How does a small helical protein hold on to a surface that is part greasy, part polar and part charged? Nonpolar side chains gain from being covered, while polar groups that give up water need new partners. The site here, on the carrier domain of AmbE, an antimetabolite synthetase from Pseudomonas aeruginosa, poses both demands. It offers Ser35, Leu36, Val39, Gln40, Ala43 and Arg46 on helix, and His34, Leu55, Gly56 and Gln59 in loops. Every structure and binding effect described here is computed, not measured.

Target sequence: AEDSVELRRVLKVLSRVLGRPLAADQGFASAGGHSLLGVQAIAELRRLTGRQLSLGLLQGDPDAREVVRRCHAAD

Starting binder, a 72-residue minibinder: SEARKRRLKRVAKREVRRAKRKGVPEEKAERVLKEMNKVAELVRDSPETEREIKQAIEKHADFVIAKHKAAQ

Co-folded model of the target and the binder:
């Protein structure tokens, strides 16, 4: 339940930045996310979470579930 | 922060000029520059953020150039 809420928030950010819906198991880079879109996504996620997220957060083509895990690990 | 944005936009312009020298078509280069400038506007209050965005701009230019060369 808590994972669902956080996952929906991350999916909303990533989908908005990509300009298309992102599935929870779809990788950001695989969906067309390049480094500039990554910066936009991280800037949005920093505002949303208040966390000090690295721009490297999206390395390795993470899906949204992995992004949630990385956001939790950032602090 | 306006100074950081100006510095990043200069980086973007430099990188787009490099891409054009490597053969990237003018129309594509102009779209890439607009995207880079949009990202430069996201810089906020720290030199770490400026460095991170600078690196993202440089990496994207490398990617654009590499894709262009692969299409040749």
């Amino acid at each position: 339940a808590e994972d669902s809420v956080e996952l929906r928030r991350v999916l909303k950010v990533l989908s908005r930045v990509l300009g298309r819906p992102l599935a929870a198991d779809q990788g950001f880079a695989s969906a067309g996310g390049h480094s500039l879109l990554g910066v936009q996504a991280i800037a949005e996620l920093r505002r949303l979470t208040g966390r000090q997220l690295s721009l490297g957060l999206l390395q390795g083509d993470p899906d949204a579930r992995e992004v949630v895990r990385r956001c939790h690990a950032a602090d | 922060s306006e100074a950081r944005k100006r510095r990043l936009k200069r980086v973007a312009k430099r990188e787009v000029r490099r891409a054009k020298r490597k053969g990237v078509p003018e129309e594509k280069a102009e779209r890439v520059l607009k995207e880079m400038n949009k990202v430069a506007e996201l810089v906020r209050d720290s030199p770490e953020t400026e460095r991170e965005i600078k690196q993202a701009i440089e990496k994207h230019a490398d990617f654009v150039i590499a894709k262009h060369k692969a299409a040749q």

At the outset, the binder's second helix sets Val39 against the target's Leu36 and Val39, and Leu42 against target Gln40. On its third helix, Glu52 pairs with target Arg46, Ile53 meets target Val39, Ala56 makes a backbone hydrogen bond with target Ser35, and His60 lies against target His34 and Leu36. All mutations are in the binder, and each variant is built on and compared with the best design so far.

What happens when glutamate 35 goes to serine and threonine 49 to tyrosine together?

Result: a predicted loss. Binder Glu35 only grazes target His34 and Leu36, and binder Thr49 only grazes target Arg46. The variant cannot be placed on the target with confidence, so its contacts offer no explanation, and neither mutation can be blamed alone.

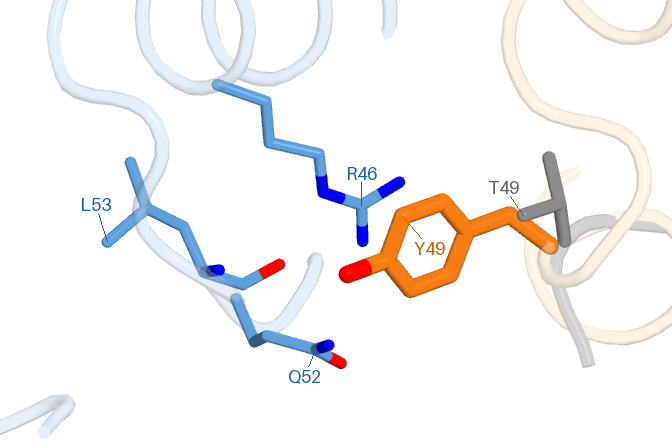
Threonine 49 to tyrosine, overlaid on the earlier pose near target Arg46, Gln52 and Leu53, with the old side chain gray, the new one orange and target residues blue. Dashes in these pictures mark polar contacts in a single prediction; a bond that most other predictions lack is treated as absent in the text.

What does reversing a charge do, with glutamate 52 to lysine?

Result: the predicted loss is large. Binder Glu52 forms a salt bridge with target Arg46 and rests against target Leu55. The variant has no reliable pose, but the likely trouble is that lysine replaces attraction to the arginine with repulsion.

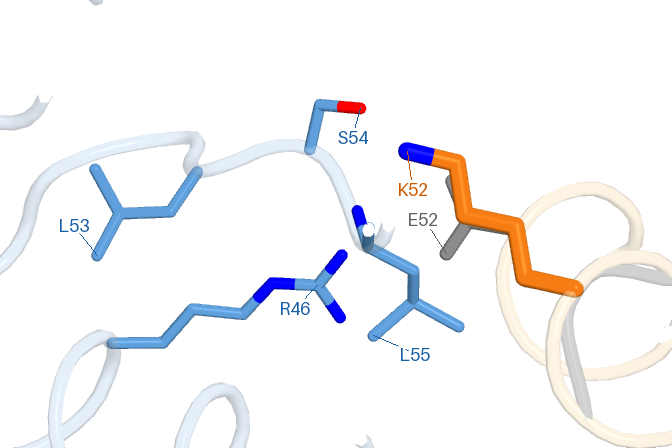
Glutamate 52 to lysine, overlaid on the earlier pose beside target Arg46, Leu53, Ser54 and Leu55.

How about exchanging one ring for another, histidine 60 to tyrosine?

Result: a large predicted gain. Like histidine, binder Tyr60 lies against target His34 and Leu36, and it adds a backbone hydrogen bond with target Ser35. Its larger ring may cover this patch better while seating the helix for that bond. This variant becomes the best design so far.

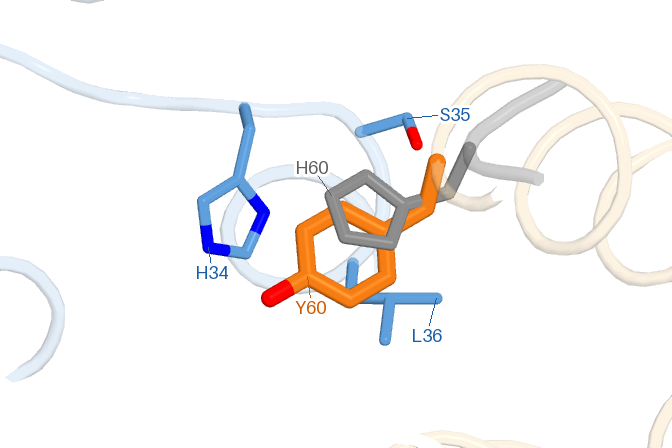
Histidine 60 to tyrosine, with target His34, Ser35 and Leu36.

And if threonine 49 goes to aspartate?

Result: this brings a predicted gain. Binder Thr49 has no lasting contact in the Tyr60 design, whereas Asp49 forms a salt bridge with target Arg46 and touches target Leu55. Binder Glu52 gives up its own bridge to that arginine, and binder Ile53 now reaches the leucine too. The arginine thus changes partners, so the benefit probably lies in a better-placed charge and added packing. Asp49 is carried forward with Tyr60.

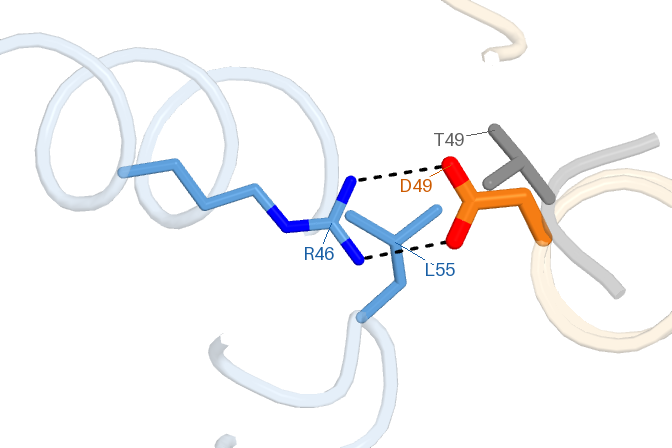
Threonine 49 to aspartate, with target Arg46 and Leu55.

What follows from alanine 56 to valine?

Result: a large predicted loss. Binder Ala56 sits against target Ser35 and hydrogen-bonds to it through the backbone. Valine touches more, reaching the target's Leu36 and Val39, but that bond disappears, as does the one from binder Tyr60. Binder Asp49 also leaves target Leu55. The branched side chain seems to prop the surfaces apart, trading close polar contacts for greasy ones.

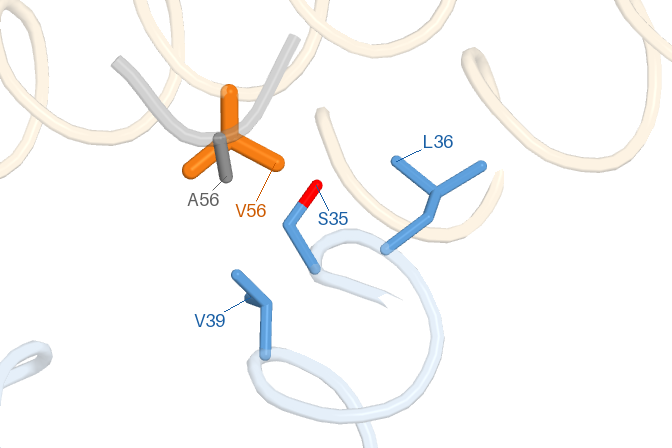
Alanine 56 to valine, with target Ser35, Leu36 and Val39.

How does the design respond to tyrosine 60 to aspartate?

Result: predicted binding suffers a large loss. Binder Asp60 still touches target Leu36 but loses both the packing on target His34 and the bond with target Ser35. A short carboxylate cannot cover what a ring covers, and it is probably costly to shield from water beside a leucine.

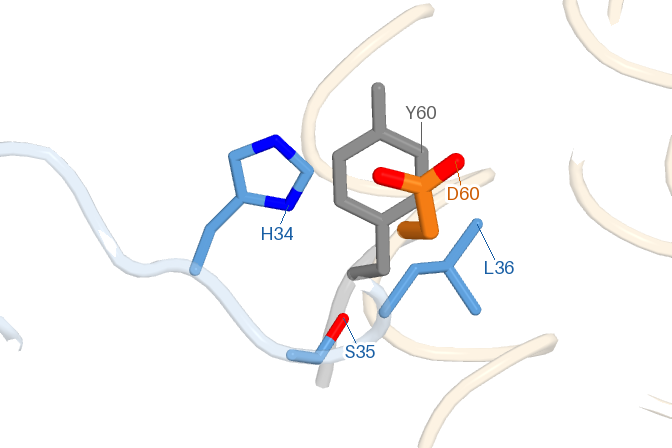
Tyrosine 60 to aspartate, with target His34, Ser35 and Leu36.

What does one more carbon do, in valine 39 to leucine?

Result: the variant shows a predicted loss. Binder Val39 fits against the target's Leu36, Val39 and Gln40, and leucine keeps only the first two. Binder Leu42 also loses target Gln40, and binder Ile53 loses target Val39. Since both side chains are nonpolar, shape is the likely cause: the longer one appears to displace its neighbours.

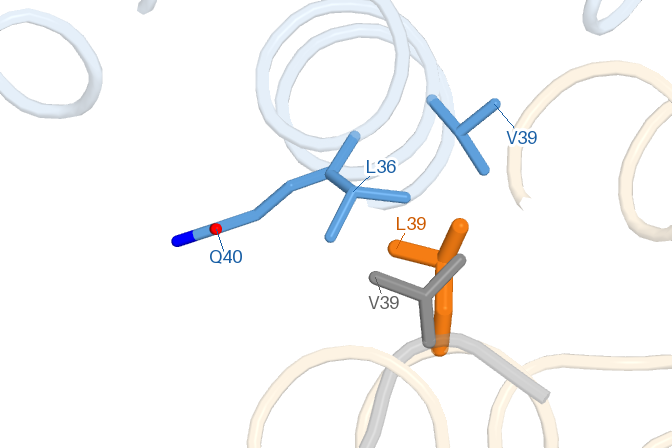
Valine 39 to leucine, with target Leu36, Val39 and Gln40.

Where does alanine 56 to proline lead?

Result: to a large predicted loss. Binder Pro56 retains the packing and backbone bond with target Ser35 and adds contact with target Val39, while binder Glu52 gains a hydrogen bond to the backbone of target Leu55. However, the binder's Val39, Asp49 and Ile53 lose the target's Gln40, Leu55 and Val39, respectively. As with valine, extra bulk may shift the fit, and proline also tends to distort a helix.

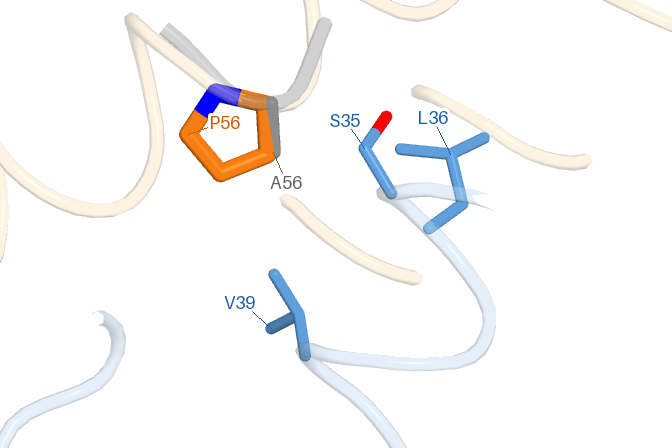
Alanine 56 to proline, with target Ser35, Leu36 and Val39.

What if aspartate 49 to lysine is combined with tyrosine 60 to tryptophan?

Result: together they give a large predicted loss. No dependable pose emerges. Lysine removes the binder's salt bridge partner for target Arg46, and tryptophan replaces the ring lying on target His34 and Leu36. Either could be harmful, and this variant cannot separate them.

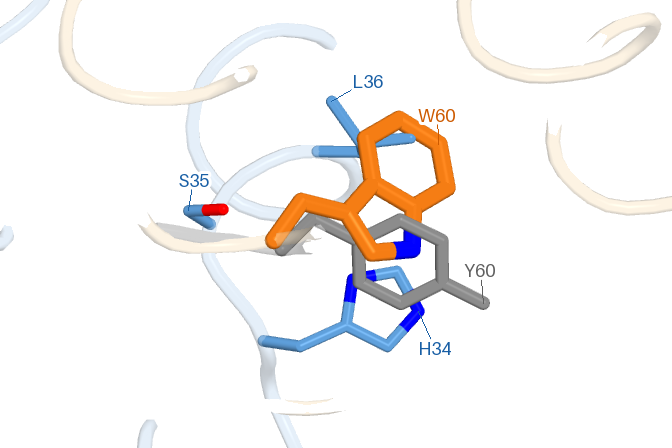
Tyrosine 60 to tryptophan, overlaid on the earlier pose near target His34, Ser35 and Leu36.

What is the effect of glutamine 55 to threonine?

Result: predicted binding is essentially unchanged. Neither side chain keeps a steady contact with the target, which probably explains the indifference. A hydrogen bond appears between binder Arg44 and target Gln52 without evident benefit, and the mutation is not kept.

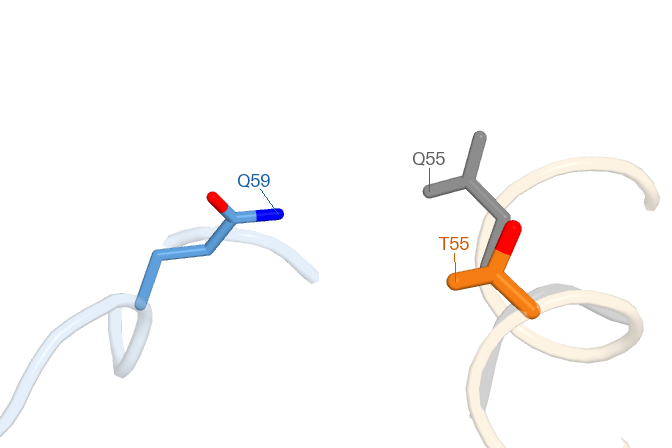
Glutamine 55 to threonine, with target Gln59.

What does tyrosine 60 to tryptophan do by itself?

Result: again, a large predicted loss. Binder Trp60 still lies against target His34 and Leu36, but the bond with target Ser35 is gone. The double ring may be too bulky to let the helix settle in the same way. This mutation could account for the earlier paired loss, leaving the effect of Lys49 unknown.

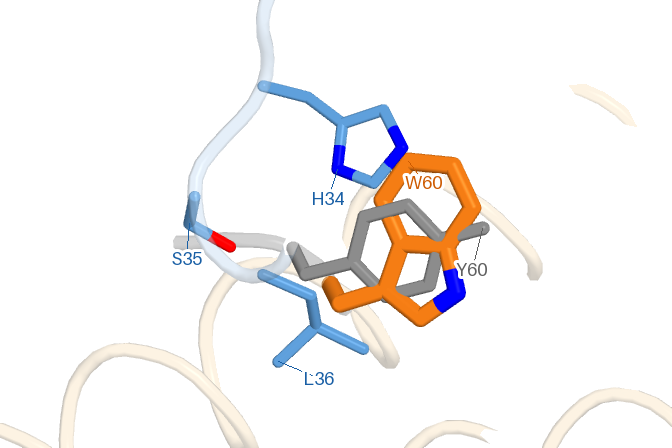
Tyrosine 60 to tryptophan, with target His34, Ser35 and Leu36.

How does methionine 36 to tryptophan fare?

Result: no appreciable change is predicted. Both side chains merely brush target Leu36. Binder Glu35 gains packing on target His34 and Leu36, and binder Arg44 bonds to target Gln52, but binder Val39 loses target Leu36. These shifts may cancel, and Met36 stays.

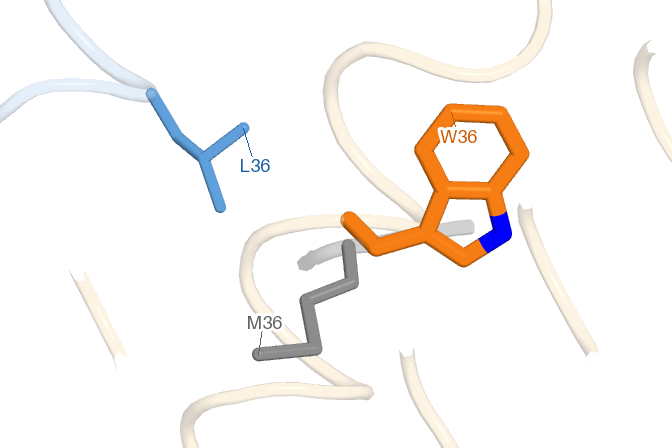
Methionine 36 to tryptophan, with target Leu36.

What about an aliphatic side chain, with tyrosine 60 to leucine?

Result: the prediction is a large loss. Binder Leu60 touches target His34 and Leu36 but lacks the bond with target Ser35, just as histidine and tryptophan do. Touching these two residues is apparently not enough. Of the five side chains tried here, only tyrosine combines the packing with that bond.

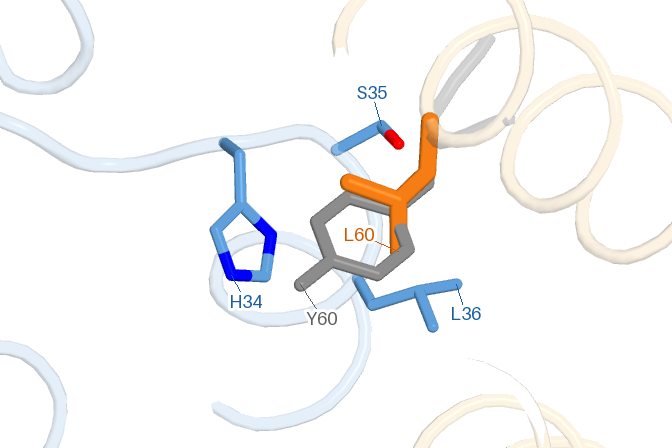
Tyrosine 60 to leucine, with target His34, Ser35 and Leu36.

What comes of isoleucine 57 to arginine?

Result: predicted binding stays about level. Either residue only skims target Leu36, so the new charge can presumably remain in water. Binder Val39 loses target Gln40 and binder Ile53 loses target Leu55, with no clear cost, a reminder that not every lost contact matters. Ile57 is retained.

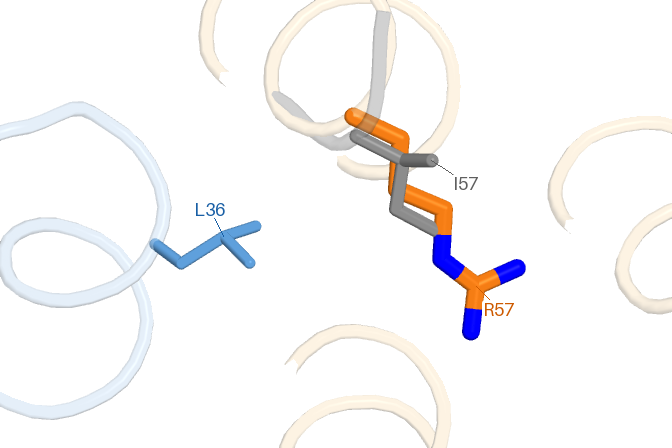
Isoleucine 57 to arginine, with target Leu36.

And glutamate 48 to alanine?

Result: a large loss is predicted. Binder Glu48 hardly meets target Ser54, and alanine hardly meets target Arg46, so direct contacts explain little. Elsewhere, binder Asp49 loses its salt bridge with that arginine and binder Val39 loses target Gln40. Binder Lys59 gains contact with target Ser35, and binder Arg44 moves away from the like charge of target Arg46, but neither compensates. Glu48 may help indirectly, by keeping this end of the helix negative or holding it in position.

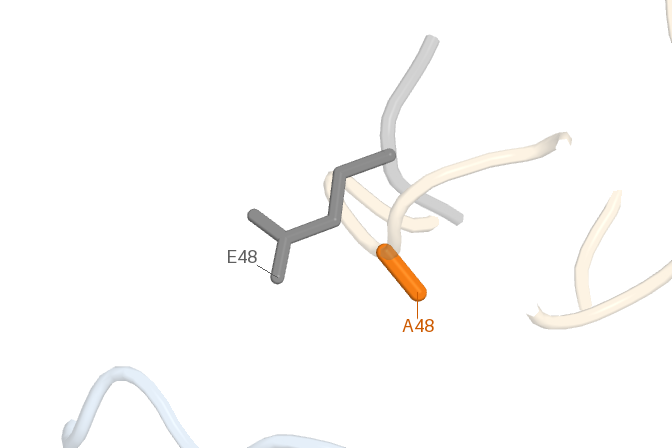
Glutamate 48 to alanine, with the old binder overlaid on the new pose and no target residue near enough to draw.

What happens when glutamate 35 to alanine accompanies arginine 44 to lysine?

Result: the pair yields a predicted gain. Binder Glu35 grazes target Leu36 and Gln40, and alanine grazes only the leucine. Binder Arg44, in a loop, presses against target Arg46, positive beside positive, whereas Lys44 scarcely touches it. Less repulsion is a plausible reason, as is removing a charge near a nonpolar residue, but neither mutation is tested alone. Both are kept.

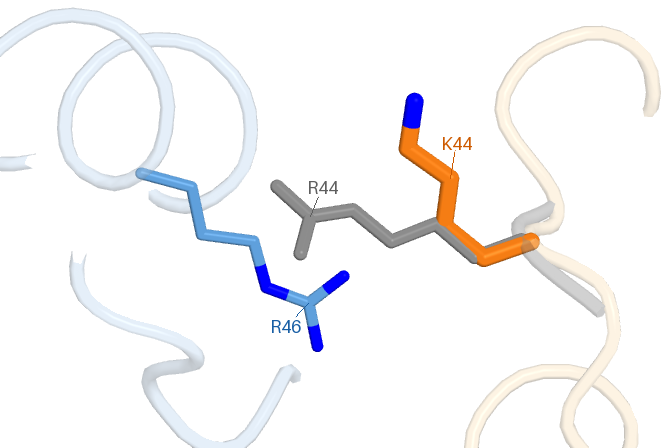
Arginine 44 to lysine, with target Arg46.

That variant is the best design overall. It carries Ala35, Lys44, Asp49 and Tyr60, shows a large predicted gain over the start, and has a confidently modelled interface.

Final sequence: SEARKRRLKRVAKREVRRAKRKGVPEEKAERVLKAMNKVAELVKDSPEDEREIKQAIEKYADFVIAKHKAAQ

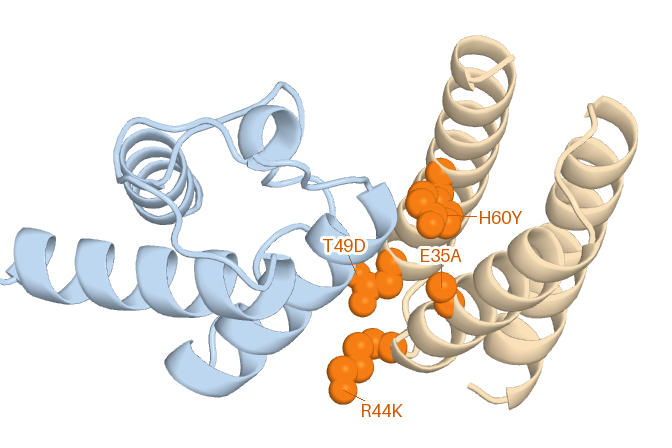
The final complex, with the target pale blue, the binder pale orange and the side chains that differ from the start as orange spheres.

So what does this target want? At one end of the site, the predictions favor tyrosine at binder position 60, covering target His34 and Leu36, and a small alanine at 56, both with backbone hydrogen bonds to target Ser35. Binder Phe63 adds packing on target His34. In the middle they favor compact valine at binder position 39, alongside Leu42 and Ile53, together covering the target's Leu36, Val39, Gln40, Ala43 and Leu55. At the other end they favor acidic side chains: binder Asp49 paired with target Arg46, Glu52 against target Leu55, and Glu48 in apparent support. Binder positions 36, 55 and 57 tolerate the substitutions tried. The predictions argue against extra bulk at binder positions 39 and 56, the tested alternatives to tyrosine at 60, removing the acid at 48, and crowding target Arg46 with positive charge.